# Side-chain replacements in a minibinder against an ArsR family regulator

The site on this ArsR family transcriptional regulator from Halopelagius posed a problem of mixed chemistry. Its helices presented aromatic and aliphatic side chains beside arginines and acidic residues, so a binder had to cover nonpolar surface while accommodating the neighboring charges.

Target sequence: MNSGSSQPVDERFTAFADASRRTILSTLCERSSGDGAPAVSIETLTTELASDGGRDDPDGRADGGRVPGGRSPSADAKVELVHVHLPALERAGLAERDDGRVRLVEDPAVVERGLELAETFR

Starting design, a helical minibinder of 73 residues: QDSEDEEIKEKIEKIQPTLEEAAEDGDTDLIELAKYFVEKLEEQVGEDPELSEVVKEELEQMLKFLESALKKQ

This is the structural model for those sequences.
Amino acid sequence: MNSGSSQPVDERFTAFADASRRTILSTLCERSSGDGAPAVSIETLTTELASDGGRDDPDGRADGGRVPGGRSPSADAKVELVHVHLPALERAGLAERDDGRVRLVEDPAVVERGLELAETFR
Amino acid sequence: QDSEDEEIKEKIEKIQPTLEEAAEDGDTDLIELAKYFVEKLEEQVGEDPELSEVVKEELEQMLKFLESALKKQ
Repeated sequence: MNSGSSQPVDERFTAFADASRRTILSTLCERSSGDGAPAVSIETLTTELASDGGRDDPDGRADGGRVPGGRSPSADAKVELVHVHLPALERAGLAERDDGRVRLVEDPAVVERGLELAETFR
Repeated sequence: QDSEDEEIKEKIEKIQPTLEEAAEDGDTDLIELAKYFVEKLEEQVGEDPELSEVVKEELEQMLKFLESALKKQ
């Protein structure tokens, strides 16, 4: 009965409402605009999320060299990407995983409009 | 309150061309998403008697536009 219908709008809203997921979608759109491979590795997306992480602590108590042999921001970003963000994007019908890579399911131009909409109302 | 009214009016004005283009292109998924965002905003505005009736009317007009666009699909 409902085979082939689009994903529920509330799941698409949830996907666009998160700043990290908007970063992921923007990265996928940028990589899809070339004539190369449209899929982006989980490692590349992890790097984008880790560099986009909130280091907005102007008090300066945390030193940047405080992660020798401990956990790293990129390890935390990968956990969130794989277990939180990618499932949300997949439920929304926006992205899919294939062999450790991620690609857009939707037309990049459509995703760009969704990003503009979400940024307007954020 | 007046600054919140202006902020909402600016959001509507800013996104209007994008939604009109999406409607012309038949981008049903974007129109549904926009309707969802606007409905949530309208619920917040409708519960706040301090926001002006002009903003509430503009949100209703945008919802009517989006609903009409969906029915023409």

All structures and binding outcomes here came from computation, not from experiment. Each mutant was made from the running best, initially the starting design, and compared with it. Every replacement was in the binder.

## 1. D25→E and L33→E

D25→E with L33→E was predicted to be highly unfavorable for binding, and the mutant had no reliable bound structure. D25, in helix 1, had formed a salt bridge with target R113. L33, in helix 2, had rested against target V9, R12, F13, F16 and L117. A carboxylate in that largely nonpolar patch was probably costly, although the longer acid at position 25 may also have contributed.

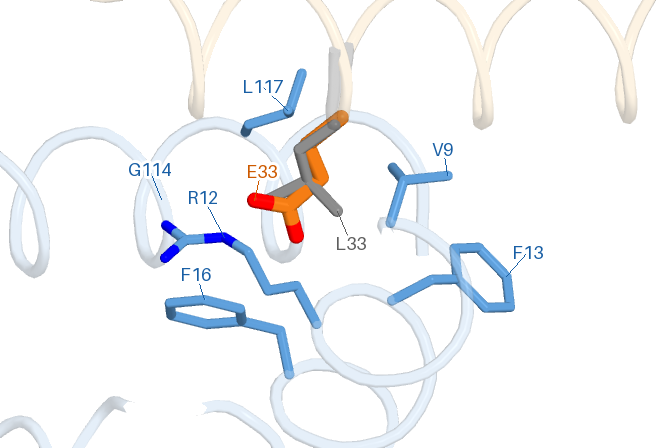
L33→E among target V9, R12, F13, F16 and L117, with the old side chain gray, the new one orange and target residues blue. The close-ups each come from a single predicted structure, whose polar contacts are dashed; the text counts only contacts that most of the models share.

## 2. D25→P and K40→R

D25→P with K40→R was classed as sharply reducing predicted affinity, and the binder could not be placed with confidence. Proline removed the charge that had paired with target R113 and may have distorted helix 1. Arginine was a milder change, keeping the charge of K40, which had lain against target F13 from helix 2.

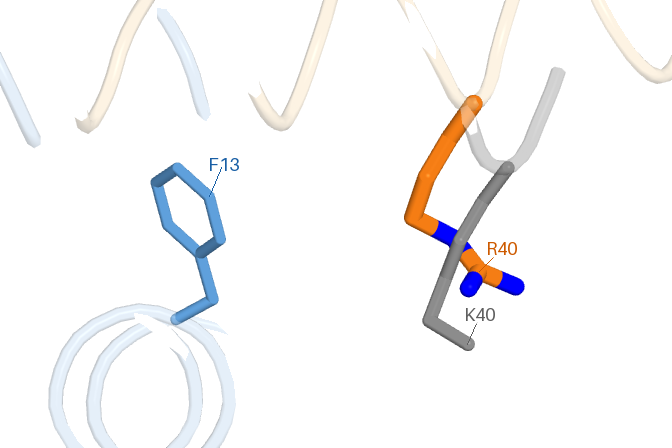
K40→R beside target F13.

## 3. T18→S and D27→N

Modelled binding after T18→S and D27→N was far worse than that of the running best, with no dependable pose. T18, in helix 1, had contacted target R113 and hydrogen-bonded to target E116. The loop residue D27 had touched target V110 and formed a salt bridge with R113. The mutant gave up only a methyl group and a charge, suggesting that at least one of them mattered.

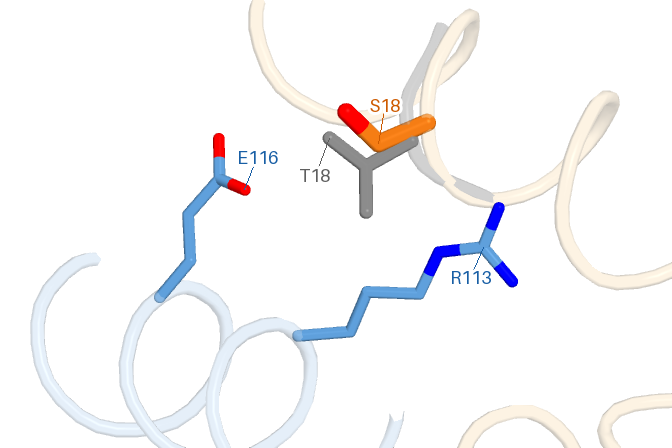
T18→S near target R113 and E116, with the mutant overlaid on the earlier design's pose.

## 4. D25→L and L30→E

Swapped into the running best, D25→L and L30→E severely impaired predicted binding and left the pose uncertain. Leucine could not maintain the salt bridge from D25 to target R113. L30, in helix 2, had packed against the same arginine, and glutamate in its place may have been poorly solvated. Moving the acid from position 25 to 30 did not appear to be an even exchange.

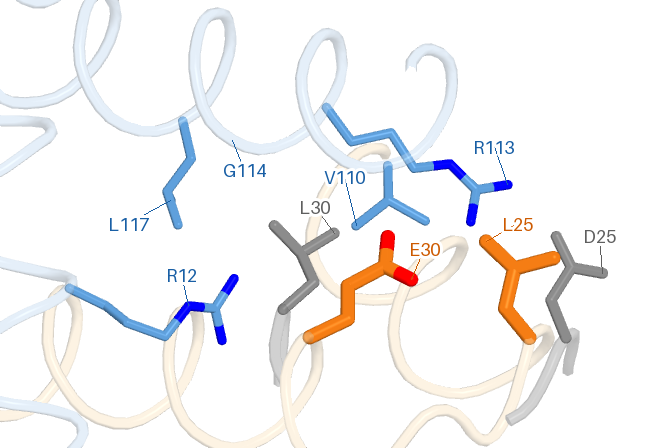
L30→E and D25→L near target V110, R113 and L117, with the mutant overlaid on the earlier design's pose.

## 5. E21→Y and D25→W

Once E21→Y and D25→W were made, the binder was expected to grip the target far more loosely, and no trustworthy complex emerged. Both helix 1 acids had formed salt bridges with target R113. Aromatic rings can stack against arginine, but here they apparently did not compensate for the lost charge pairing.

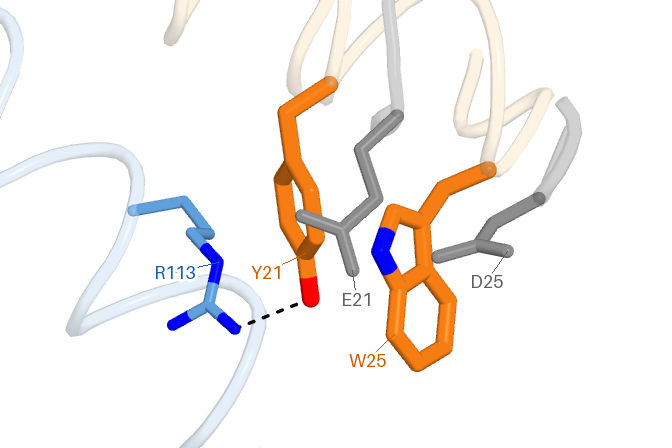
E21→Y and D25→W beside target R113.

## 6. K11→Y and D27→E

K11→Y and D27→E made the binder bind much worse in the model, again without a secure pose. K11, in helix 1, had lain along target T120 and F121, where a rigid ring may have fitted poorly. Glutamate kept the charge of D27, but its extra length could have upset the pairing with target R113.

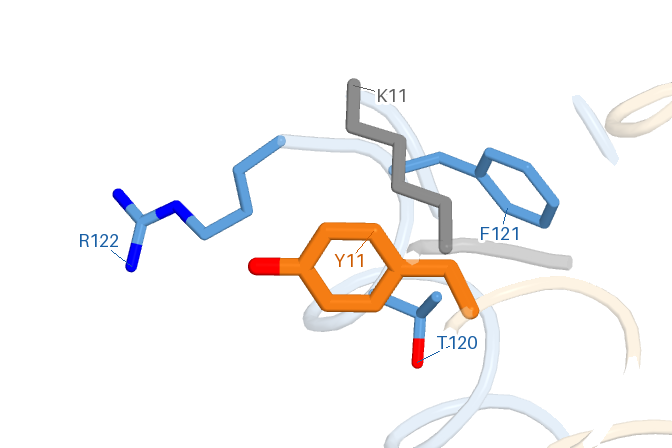
K11→Y near target T120, F121 and R122.

## 7. D29→Q and L41→F

D29→Q with L41→F was predicted to be favorable for binding, and this mutant became the running best. Both positions lay in helix 2. D29 had formed a salt bridge with target R12 but sat near the like charge of target E106. Q29 lost both the bridge and the repulsion, only grazing these residues and target S6 and Q7.

F41 packed against target F121, as leucine had. Binder F37 gained contact with target F16 and binder V38 with F121, while binder K11 lost its packing there. Charge relief, fuller nonpolar packing or both could have accounted for the gain.

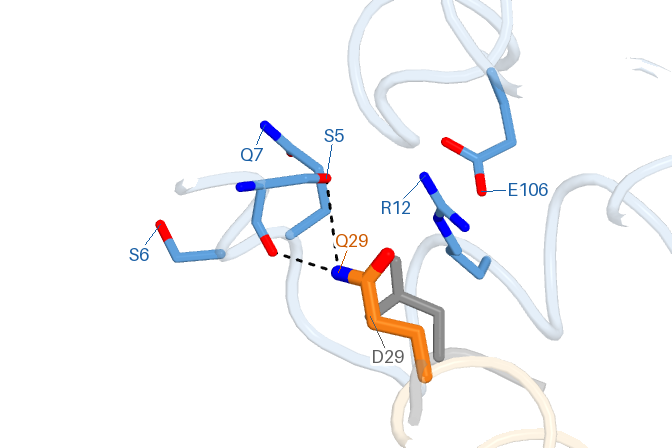
D29→Q near target S6, Q7, R12 and E106.

## 8. L19→A and L59→H

L19→A with L59→H was classed as strongly lowering predicted affinity, and gave no credible bound arrangement. L19, in helix 1, had only brushed target L117, and L59, in helix 3, had only brushed target F121. Such light contacts did not explain the loss; the leucines may instead have supported the binder's own fold.

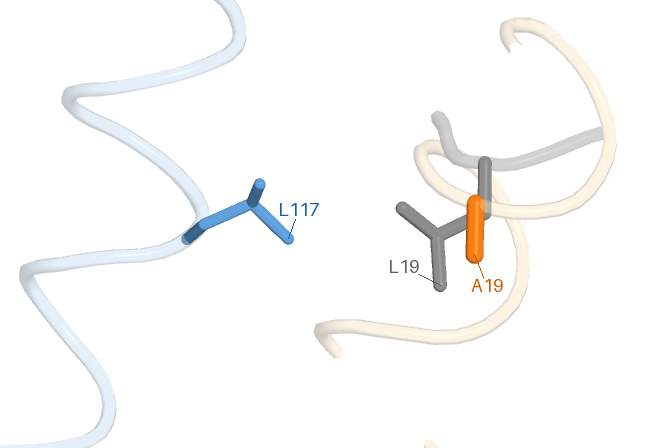
L19→A beside target L117.

## 9. L19→Q and L30→M

Computed binding after L19→Q and L30→M fell far below that of the running best, and the pose was unresolved. Position 19, at the fringe of target L117, again lost its leucine, consistent with a structural role. L30 had packed against target R113 and L117, and the more flexible methionine may have filled that space less well.

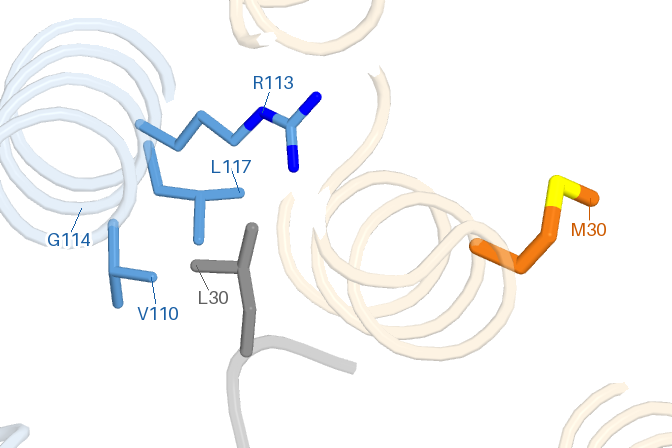
L30→M near target V110, R113 and L117, with the mutant overlaid on the earlier design's pose.

## 10. L30→A and F41→N

Introduced into the running best, L30→A and F41→N impaired predicted binding. A30 still contacted target R113 but no longer reached target L117. N41 remained against target F121, offering a small polar amide in place of a ring. Binder Q29 gained packing with target R12, but this apparently did not offset the smaller nonpolar surface.

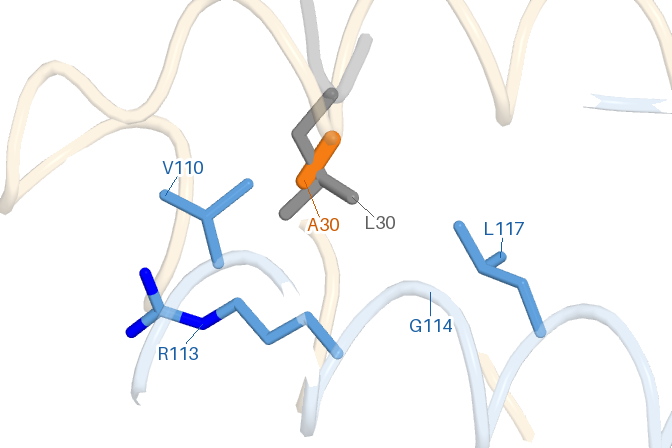
L30→A near target V110, R113 and L117.

## 11. E32→Y and F41→M

With E32→Y and F41→M in place, the binder was expected to hold the target much less tightly. Position 32, in helix 2, only skimmed target V9 with either side chain, and M41 still met target F121. Binder K11 regained packing with F121, while binder F37 lost target F16. The ring at position 41 may have helped seat helix 2, but these modest shifts did not fully explain so large a decline.

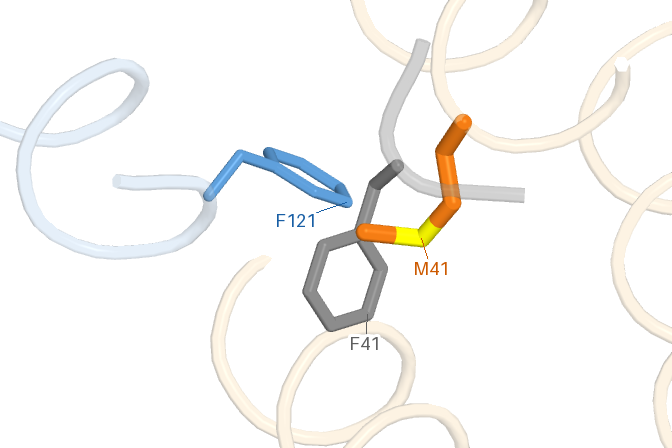
F41→M beside target F121.

## 12. I15→T and V38→T

I15→T and V38→T made predicted binding far worse, and no convincing pose was found. I15, in helix 1, had nestled among target E116, L117, T120 and F121, and V38, in helix 2, had also contacted F121. Threonine kept the branched shape but brought hydroxyl groups to mostly nonpolar surroundings, where they probably lacked partners.

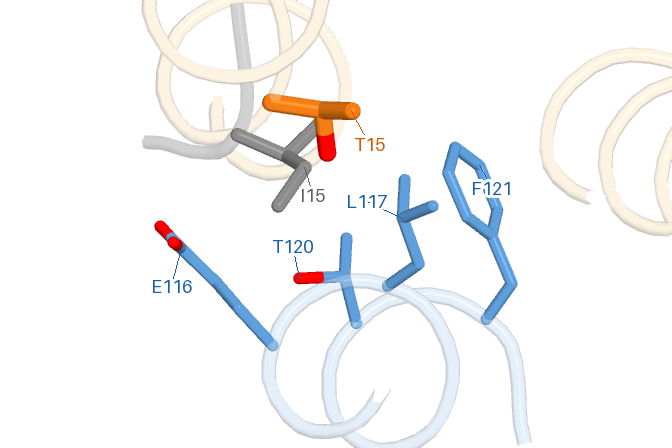
I15→T among target E116, L117, T120 and F121.

## 13. L30→I and L51→V

L30→I with L51→V was favorable for computed binding, and the mutant became the running best, carrying Q29 and F41 forward. I30 kept contact with target R113 and exchanged target L117 for V110. Binder K11 gained a hydrogen bond to the backbone of target T120, and binder Q29 gained one to target E106.

Loop position 51 made no persistent target contact before or after. Isoleucine may have seated the helix better, although an indirect effect of V51 could not be excluded.

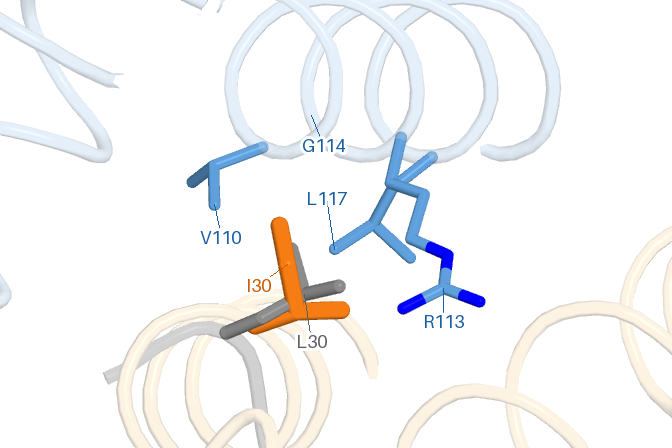
L30→I near target V110, R113 and L117.

## 14. E32→Q and L33→W

E32→Q with L33→W was classed as greatly reducing predicted affinity. Q32 lost a marginal contact with target V9. W33 kept target F16 and reached V110, but gave up the target V9, R12, F13 and L117 contacts of leucine. The indole appeared too large for the space that leucine had occupied.

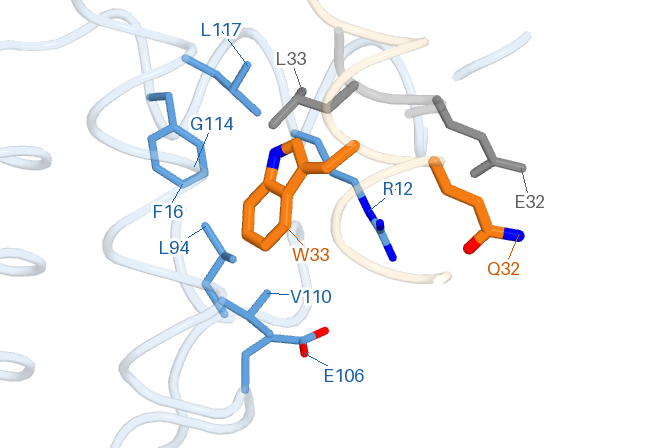
L33→W and E32→Q near target R12, F16, V110 and L117.

## 15. Q29→F and L33→W

Predicted binding after Q29→F and L33→W was much poorer than that of the running best. F29 lay against target R12, E106 and V110 but could not make glutamine's hydrogen bonds to R12 and E106. W33 met target R12, F16 and G114, losing V9, F13 and L117. Binder I30 gained target L117, while binder Y36 lost target D10 and binder K40 lost target F13, suggesting that helix 2 had shifted.

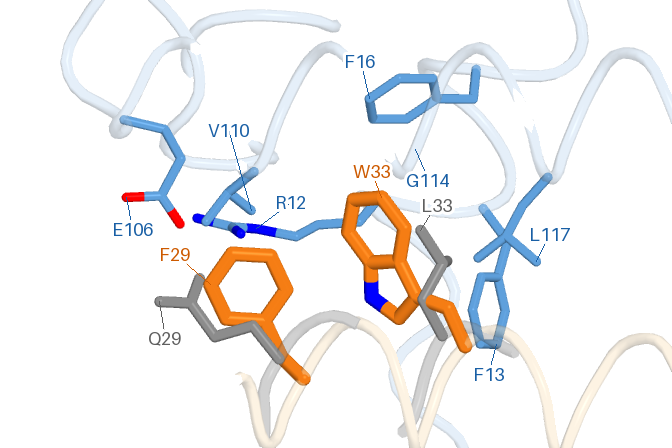
L33→W and Q29→F near target R12, F13, F16, E106 and V110.

## 16. T18→L and L33→W

Placed in the running best, T18→L and L33→W greatly weakened modelled binding. L18 still packed against target R113 and E116 but lacked the hydroxyl that had bonded to E116. W33 contacted target R12, F16, V110 and G114, again missing V9, F13 and L117. New packing of binder E21 with target R113 and a hydrogen bond from binder Y36 to target D10 apparently did not compensate.

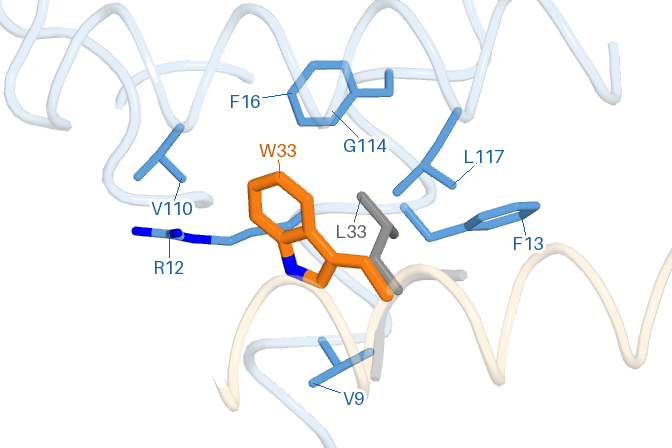
L33→W near target V9, R12, F13, F16 and V110.

## 17. D27→M and L33→W

After D27→M and L33→W, the binder was expected to grip far more loosely, and its position could not be established. Methionine removed the loop's salt bridge partner for target R113. Every mutant containing W33 had fared much worse, whatever accompanied it, which implicated the tryptophan although it was never tested alone.

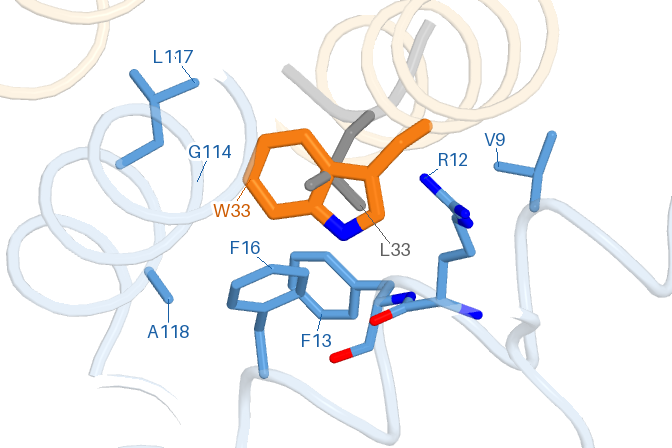
L33→W among target V9, R12, F13, F16 and L117.

## The best design and what the target favored

The best design was mutant 13, which carried D29→Q, L30→I, L41→F and L51→V. It was predicted to bind far better than the starting design, with a confidently modelled interface.

Final sequence: QDSEDEEIKEKIEKIQPTLEEAAEDGDTQIIELAKYFVEKFEEQVGEDPEVSEVVKEELEQMLKFLESALKKQ

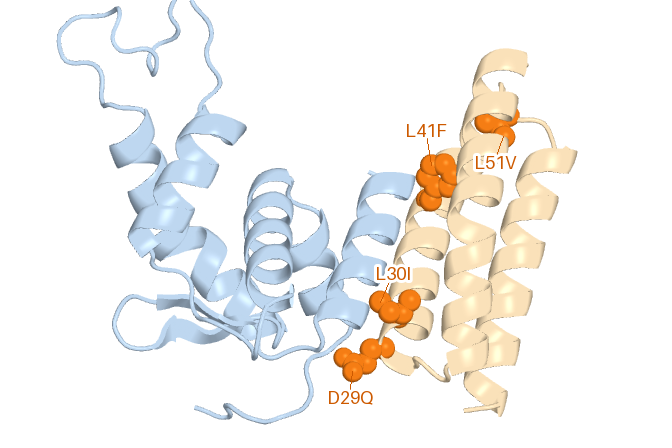
The final complex, with the target pale blue, the binder pale orange and side chains that differ from the start as orange spheres.

Because replacements came in pairs, preferences at individual positions remained inferences. The predictions favored a closely fitted nonpolar center, with binder I15, L33, A34 and F37 covering target F13, F16, L117 and F121 between them. Binder V38 and F41 added packing against F121, and binder Y36 and K40 flanked F13. Position 33 suited leucine rather than an acid or tryptophan, position 41 a phenyl ring, and position 30 a branched aliphatic side chain, with isoleucine in the best design.

Around this center, the predictions favored binder acids E21, D25 and D27 paired with target R113; even glutamate at 25 or 27 appeared only in much poorer mutants. They also favored hydrogen bonds from binder T18 to target E116, from binder K11 to the target T120 backbone, and from a neutral amide at binder position 29 to target R12 and E106. They argued against removing the acids around R113, adding polar groups or excess bulk to the center, and replacing binder leucines such as L19 that hardly met the target but may have held the fold together.